Client: Which surface of the target does this nanobody cover?

The target, a DUF4258 domain-containing protein from Alphaproteobacteria: MAFSMTRHARERTTARNIPPMIVEMIVEYGDSRECGAGARSYVLTGNSMRAIRKVAGKEIAKVIEPYRTQKAYVIENAGRIITAAFAYTH

The starting nanobody: EVQLVESGGGLVQPGGSLRLSCAASGGTSPYGFWGWFRQAPGKEREFVAAINSFDGDTAYADSVKGRFTISADNSKNTAYLQMNSLKPEDTAVYYCAKGREVYEFDWGQGTLVTVSS

Folding the sequences together gives this model.
């Protein structure tokens, strides 16, 4: 399962702002909900960071934390990453 | 909440082209996601194309790659789907989606595309 998602994430790694490894972490550890037509949105939360720290360690968690605070998100449909980006506000 | 109005659908012969538009009104969003999805009779709605309007990054379903091009014009708050080399299998209602919140899309009402020999 993780390898399948990794392969799909790599196929969508052309998103300039978010490295493939970070996309994988968002999909694996992020909270997610369906947003319509089989598409699912993923985002890191405080609980996500707690899980990453327990499983992957403190150093990995430090690398990933900025993506949580900058509101990085991933949208996936049928195993394909269709966007990976930061949310922007005015 | 954003209202989305799709246009450009119609009847076209195989091999023909159509350009769909999706104009958004009623608000702004920090999410640059635009997507086109389609639903053929008796099938579930499926992904066609997506663009992040802030950085131009795109994604396409394998079945349309090389034939369809998504674009966005931020000054008009509009997304487009250029559909070339249309096939009968492309017949569907096409829906525009725009990111509203991290877990939510706004959806248009749909525009019918019929590709008939």
């Amino acid at each position: 399962m993780a390898f399948s998602m990794t392969r799909h994430a790599r196929e969508r790694t052309t998103a300039r702002n978010i490295p493939p490894m970070i996309v994988e972490m968002i999909v694996e550890y992020g909270d997610s909900r369906e947003c319509g037509a089989g598409a699912r949105s993923y985002v890191l939360t405080g609980n996500s960071m707690r899980a990453i720290r327990k499983v992957a360690g403190k150093e990995i968690a430090k690398v990933i934390e900025p993506y949580r605070t900058q509101k990085a998100y991933v949208i996936e449909n049928a195993g394909r990453i269709i966007t990976a980006a930061f949310a922007y506000t005015h | 909440e954003v209202q989305l109005v799709e246009s450009g659908g119609g009847l076209v012969q195989p091999g023909g082209s159509l350009r769909l538009s999706c104009a958004a009104s009623g608000g702004t969003s920090p999410y640059g996601f635009w997507g086109w999805f389609r639903q053929a009779p008796g099938k579930e709605r499926e992904f066609v194309a997506a663009i992040n309007s802030f950085d131009g990054d795109t994604a396409y379903a394998d079945s349309v790659k090389g034939r369809f091009t998504i674009s966005a014009d931020n000054s008009k708050n509009t997304a487009y789907l250029q559909m070339n080399s249309l096939k009968p299998e492309d017949t569907a209602v096409y829906y525009c989606a725009k990111g509203r919140e991290v877990y939510e899309f706004d959806w248009g009402q749909g525009t019918l595309v019929t590709v008939s020999s």

Consultant: It covers a face made mostly of beta strands. Target Ile75 and Ile82 form a hydrophobic patch, Val43 and Tyr73 extend it toward the polar Asp31, Ser32 and Arg33, and Tyr88 sits in a loop. Every structure and binding verdict here is a prediction from a modeled interface, with nothing measured. Numbering is sequential along each chain, without an antibody scheme.

Client: Taking that nanobody as the working design, does its F33M+D57R+F105M mutant lose affinity?

Consultant: Yes, a large loss is predicted. Binder Phe33 in CDR1 and Phe105 in CDR3 both rest on target Ile75, while Asp57 in CDR2 meets target Ala15. Trading two flat rings for flexible methionines may loosen that packing, but the mutant has no reliable pose to confirm it.

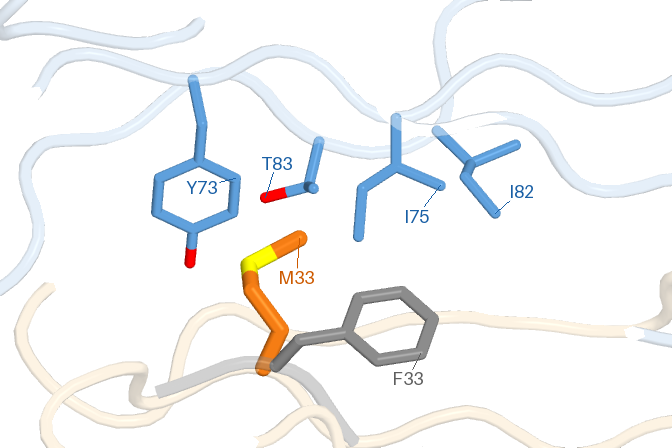
F33M overlaid on the earlier pose near target Ile75 and Ile82, with the old side chain gray, the new orange and target residues blue. Here and below, any dashes link polar atoms that lie close in one sampled model; some don't hold up in repeat predictions, and the text doesn't count them.

Client: Is it fair to say P30V+N52H+F54L outperforms the working design?

Consultant: No, it is predicted to underperform badly. Binder Pro30 in CDR1 and Phe54 in CDR2 both lie against target Tyr88, and binder Asn52 grazes target Tyr73. The new contacts are uncertain, though losing proline's rigidity and an aromatic ring could weaken the hold on Tyr88.

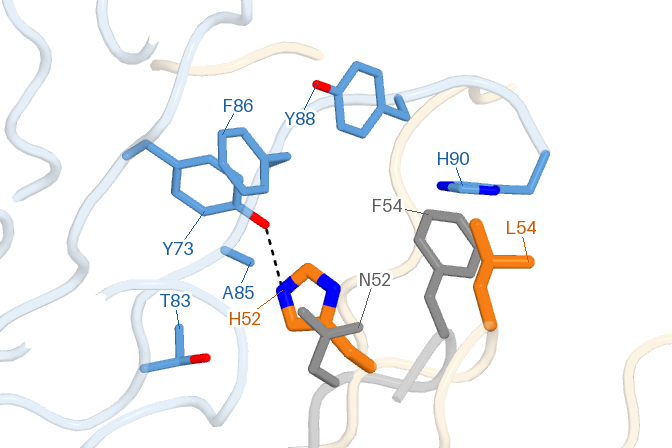
N52H and F54L near target Tyr73, Thr83 and Tyr88.

Client: Should I expect Y31I+F54G+Y103W to boost binding?

Consultant: No, expect a steep decline. Binder Tyr31 in CDR1 touches target Tyr73 and Ala87, and Tyr103 in CDR3 spans target Asp31 to Arg33. Glycine removes the ring that meets target Tyr88 and may slacken CDR2, but without a settled pose the cause stays open.

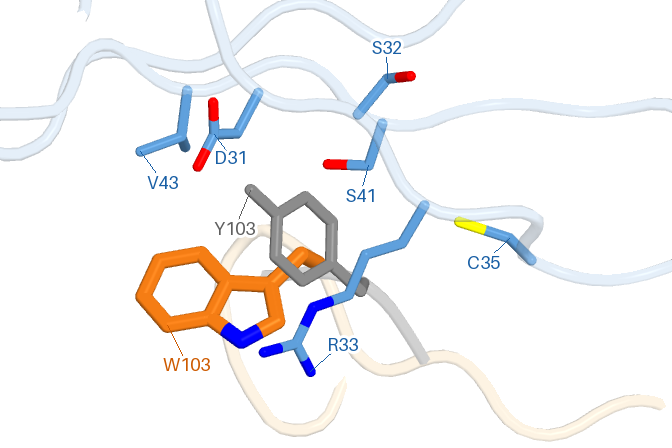
Y103W near target Asp31, Arg33 and Val43.

Client: How would you sort P30L+G32L+Y103Q: stronger, weaker or unchanged?

Consultant: Much weaker, by prediction, with no dependable placement. Binder Gly32 just brushes target Tyr73, so leucine may crowd CDR1. Glutamine also lacks the broad face that binder Tyr103 lays over target Ser41 and Val43.

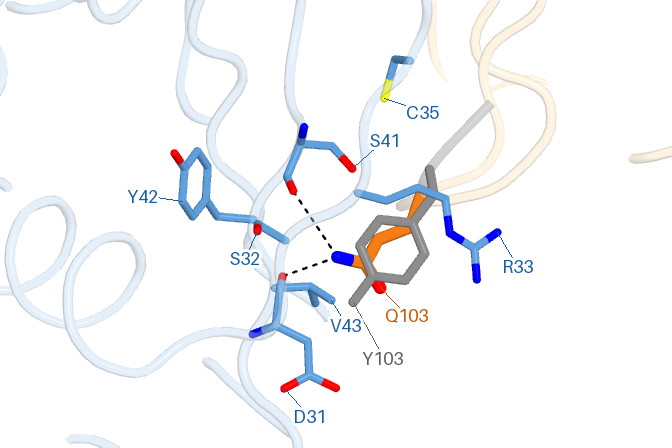
Y103Q near target Arg33, Ser41 and Val43.

Client: Briefly, how does P30K+V102A+F105W fare?

Consultant: It fares far worse in the model. Val102 in CDR3 hydrogen-bonds through its backbone to target Ser41 and leans on Val43. Alanine offers less surface there, while tryptophan may overfill binder Phe105's place among target Cys35, Ala39 and Ile75. The mutant's own contacts are unresolved.

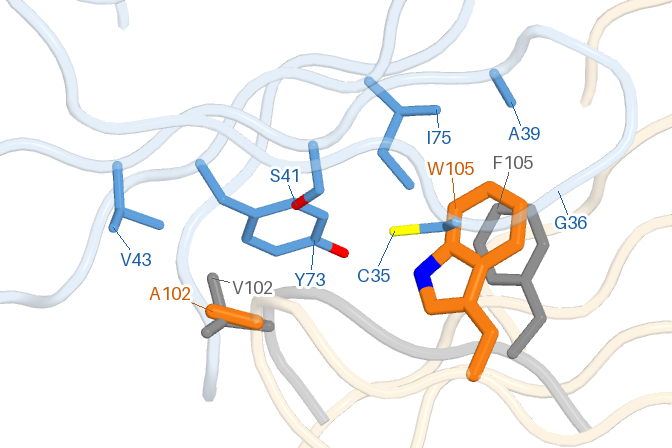
F105W and V102A near target Cys35, Val43 and Ile75.

Client: Does F33Y+F54P lose affinity?

Consultant: Yes, predicted affinity falls sharply, and no clear pose emerges. Binder Phe33 sits against target Ile75, Ile82 and Thr83, where an added hydroxyl could be costly to bury. Proline at 54 also constrains the backbone and gives up the ring beside target Tyr88.

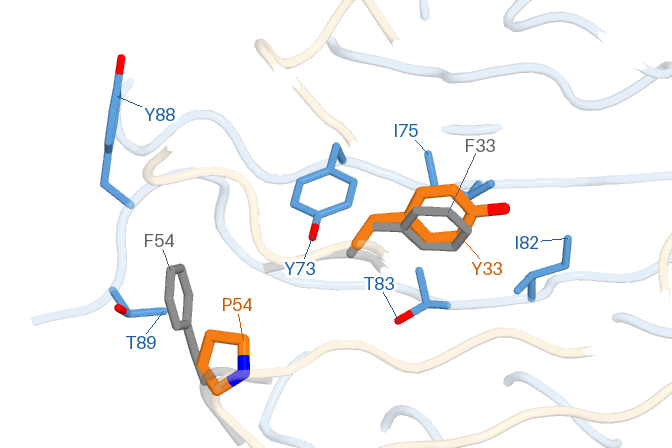
F33Y and F54P near target Ile75, Ile82 and Tyr88.

Client: Would you say Y31V+Y103W outperforms the working design?

Consultant: Yes, it is predicted to, and both mutations carry forward. Binder Val31 keeps target Tyr73 but releases Ala87, while binder Trp103 trades target Ser32 for Thr45. Elsewhere, binder Val102 reaches target Tyr73 and framework Trp107 hydrogen-bonds to target Cys35's backbone, though binder Phe33 loses target Thr83. The smaller residue at 31 may let the loops settle differently, but neither mutation is tested alone.

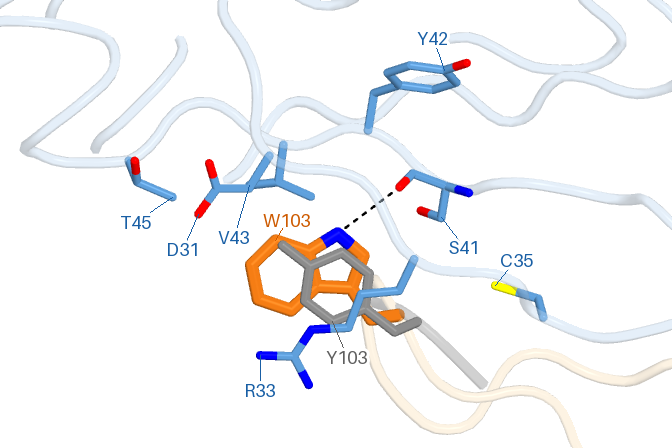
Y103W near target Arg33, Val43 and Thr45.

Client: Is a boost likely from F33M+W103V?

Consultant: No, expect a large decline. Valine probably cannot match binder Trp103's reach across target Asp31, Arg33, Val43 and Thr45, and methionine again replaces the ring on the target's isoleucines. The model cannot place this mutant reliably.

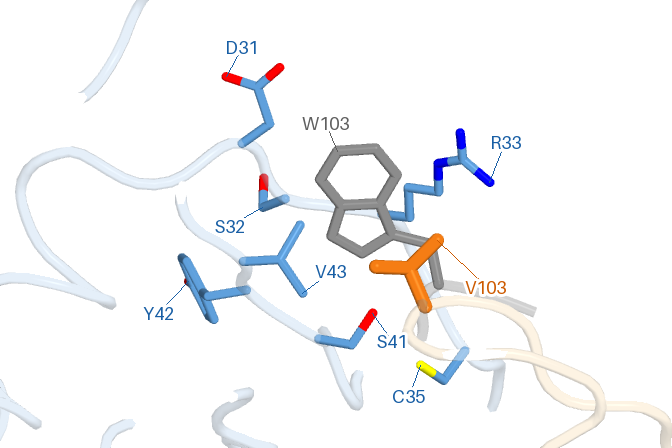
W103V near target Asp31, Arg33 and Val43.

Client: Is P30S+V31Y+D55N stronger, weaker or unchanged?

Consultant: Much weaker, as computed. Binder Ser30 hydrogen-bonds to target Tyr88's backbone and touches Thr89, binder Tyr31 regains target Ala87, and the backbone of Asn55 in CDR2 bonds to target Arg16. Binder Trp107 loses its bond to target Cys35, but these contacts hardly explain so large a drop.

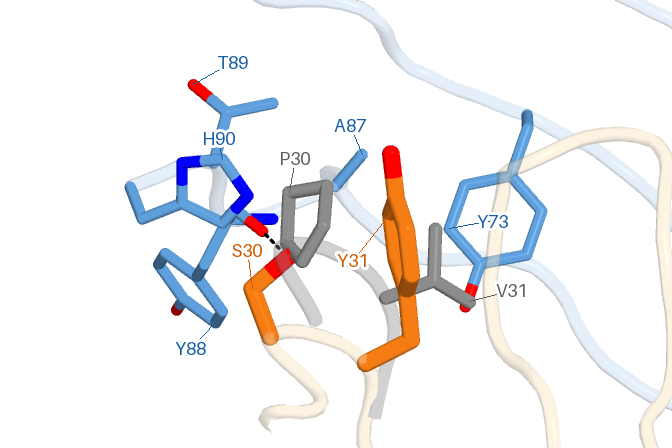
P30S and V31Y near target Tyr73, Ala87 and Tyr88.

Client: How does F33H+V102S compare with the working design?

Consultant: It is predicted to fare far worse. Both mutations put polar groups where the binder meets hydrophobic surface: target Ile75 and Ile82 at position 33, and target Val43 and Tyr73 at 102. Stripping water from those groups may be costly, although the resulting geometry is uncertain.

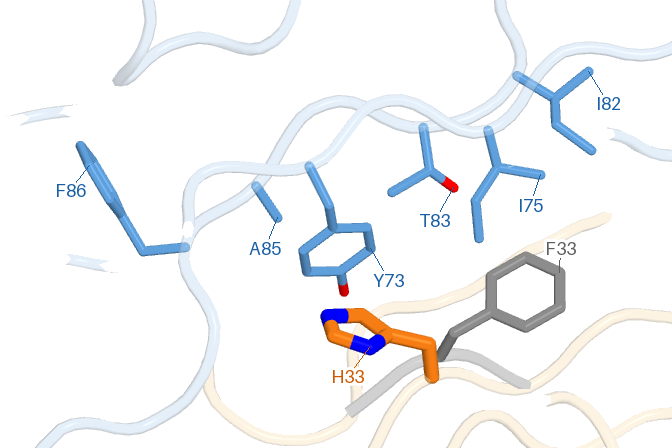
F33H overlaid on the earlier pose near target Ile75 and Ile82.

Client: Does P30A+F54Y+D57E cost affinity?

Consultant: Yes, the expected loss is large. In the working design, Asp57 forms a salt bridge with target Arg16, while binder Pro30 and Phe54 engage target Tyr88. Glutamate keeps the charge and tyrosine the ring, so with no trustworthy pose the loss is hard to explain.

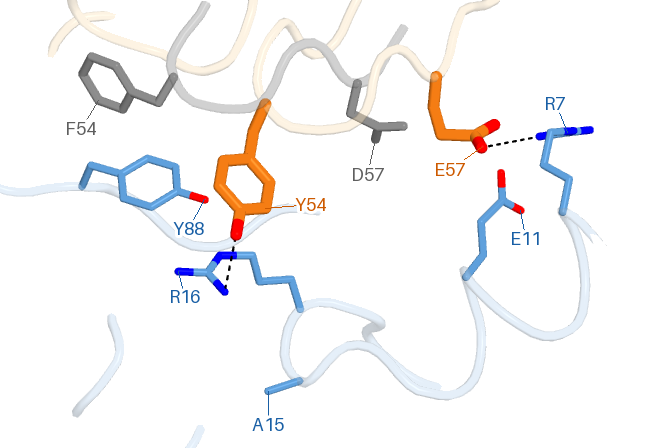
D57E and F54Y near target Arg16 and Tyr88.

Client: Is it accurate to say P30S+D55N+D57L outperforms the working design?

Consultant: Yes, by a wide predicted margin, and it becomes the working design. Binder Ser30 preserves the backbone bond to target Tyr88. Where binder Asp55 only skimmed target Asn17, Asn55 hydrogen-bonds to target Ala84's backbone. Binder Leu57 gives up the salt bridge and lightly touches target Thr13 and Ala84.

Binder Asn52 gains a bond to target Tyr73, and binder Phe33 and Phe47 reach target Thr83 and Arg80 respectively, although binder Trp107's bond disappears. Shedding two negative charges may help CDR2 settle against the strand. Since P30S+D55N fares poorly alongside V31Y, the accompanying mutation evidently matters.

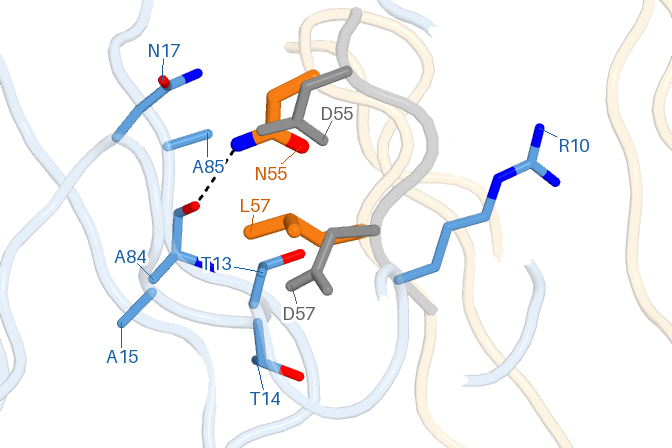
D57L and D55N near target Thr13, Asn17 and Ala84, with the old binder overlaid on the new pose.

Client: Should I expect tighter binding from N55M+V102W+W103Y?

Consultant: No, expect a sharp decline, with no convincing pose. Methionine's side chain cannot reproduce binder Asn55's bond to target Ala84. Tryptophan may also be too bulky for binder Val102's spot against target Val43, Lys71 and Tyr73.

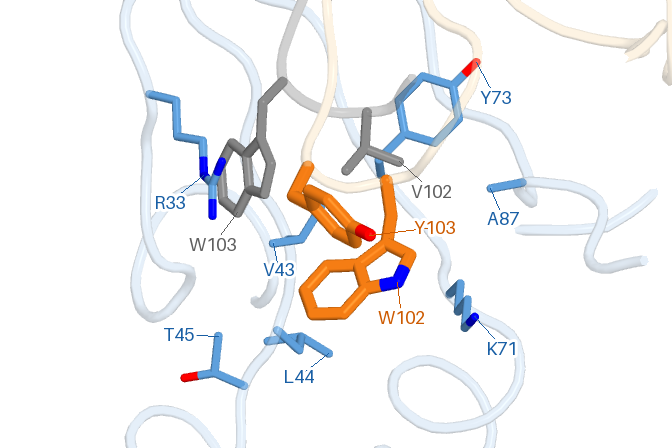
W103Y and V102W near target Val43, Lys71 and Tyr73.

Client: Where does V31I+L57V belong: stronger, weaker or unchanged?

Consultant: Far weaker, in the prediction. Binder Ile31 touches target Tyr73 and Ala87, as Val31 now does, but Val57 makes no lasting contact. Binder Asn52 loses its bonds to target Tyr73 and Thr83, and binder Asn55 its bond to target Ala84. Binder Trp107's bond to target Cys35 returns, suggesting that the CDR2 network matters more.

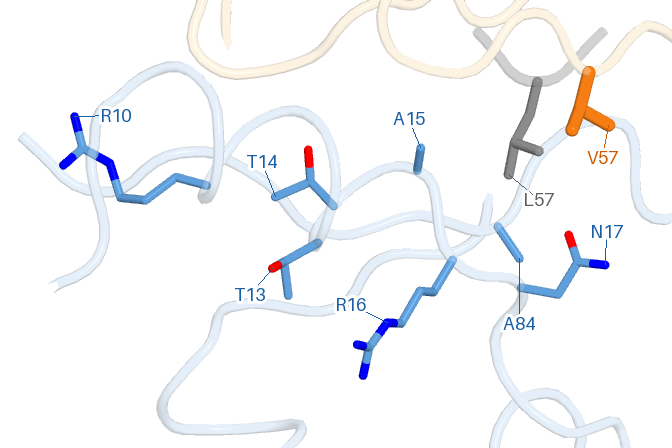
L57V near target Thr13 and Ala84.

Client: How does F33L+L57I fare?

Consultant: Far worse, as modeled. Leucine stays hydrophobic but may not fill binder Phe33's place on target Ile75, Ile82 and Thr83. Isoleucine at 57 branches close to the backbone, like valine, and could disturb CDR2. No firm pose separates these possibilities.

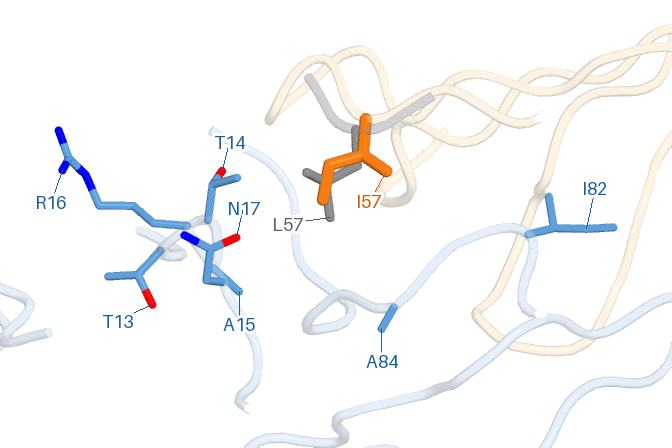
L57I near target Thr13, Ile82 and Ala84.

Client: Does L57Y+W103Y+F105M lose affinity?

Consultant: No, it gains predicted affinity, and all three mutations are kept. Where leucine made only glancing contact, binder Tyr57 lies along target Ile81 to Ala84 and hydrogen-bonds to Ile81's backbone. Binder Tyr103 covers much the same surface as tryptophan and bonds to target Asp31's backbone. Binder Met105 retains target Cys35 and Ile75 but loses Ala39, and binder Asn55 adds a bond to target Arg16's backbone. Tyrosine's ring and hydroxyl plausibly suit these strands, though the gain belongs to the set.

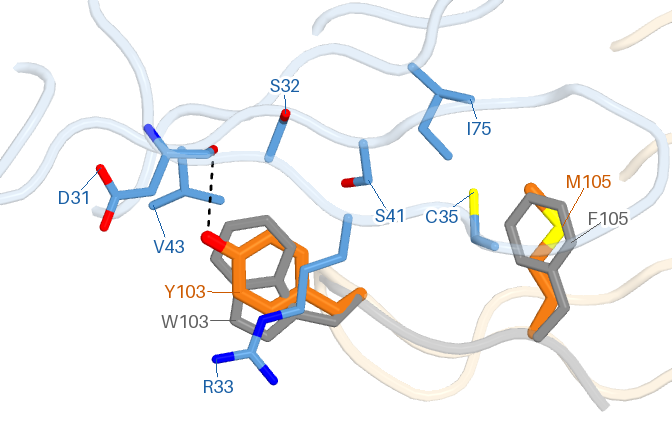
W103Y and F105M near target Asp31, Cys35 and Ile75.

Client: Is F33L+N55S+A59L likely to boost binding?

Consultant: No, a large decline is expected, and the pose is uncertain. Serine may be too short for binder Asn55's bonds to target Arg16 and Ala84. Binder Phe33 and Ala59 both touch target Ile82, so the leucines could leave a gap on one side and crowd the other.

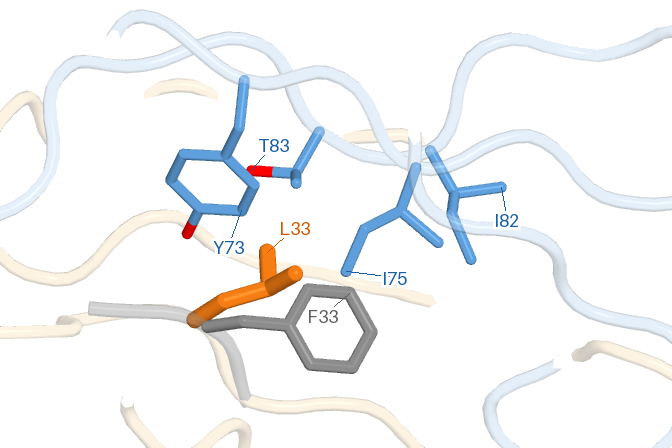
F33L overlaid on the earlier pose near target Ile75, Ile82 and Thr83.

Client: Would you class V31Y+Y103L+M105P as stronger, weaker or unchanged?

Consultant: Much weaker, by prediction. Leucine lacks the hydroxyl that binder Tyr103 offers near target Asp31, proline may distort CDR3 beside target Cys35 and Ile75, and tyrosine at 31 restores bulk beside target Tyr73. These remain inferences, as the mutant has no reliable placement.

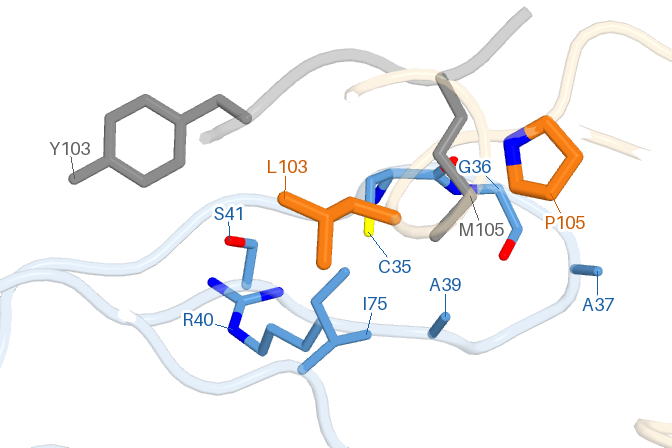
Y103L and M105P overlaid on the earlier pose near target Cys35, Ser41 and Ile75.

Client: Which design comes out best overall?

Consultant: The one carrying P30S+Y31V+D55N+D57Y+F105M, with position 103 back at tyrosine. It is predicted to bind far better than the start, with a confidently modeled interface.

Its sequence: EVQLVESGGGLVQPGGSLRLSCAASGGTSSVGFWGWFRQAPGKEREFVAAINSFNGYTAYADSVKGRFTISADNSKNTAYLQMNSLKPEDTAVYYCAKGREVYEMDWGQGTLVTVSS

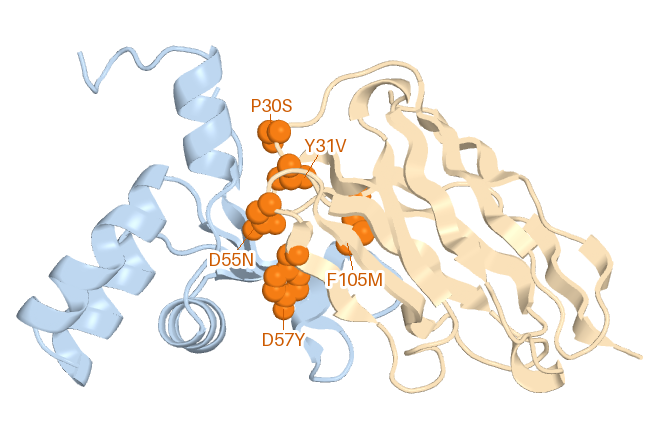
The final complex, with the target pale blue, the binder pale orange and side chains that differ from the start as orange spheres.

Client: What does this target want from a binder?

Consultant: The predictions favor hydrophobic cover on the strands, bordered by hydrogen bonds to the target's backbone. Binder Phe33 covers target Ile75 and Ile82, supported by framework Phe47, a small Ala59, and methionine or phenylalanine at 105. Compact valines at 31 and 102 suit target Tyr73. Position 103 favors tyrosine or tryptophan, while binder Phe54 and the backbone of serine or proline at 30 hold target Tyr88. In CDR2, the preference is for neutral hydrogen-bonding side chains: Asn52, Asn55 and Tyr57.

Because every mutant combines changes, the cautions for single positions are inferences. The predictions argue against replacing binder Phe33, Phe54 or Val102, enlarging Val31, putting valine or isoleucine at 57, or removing the aromatic ring at 103.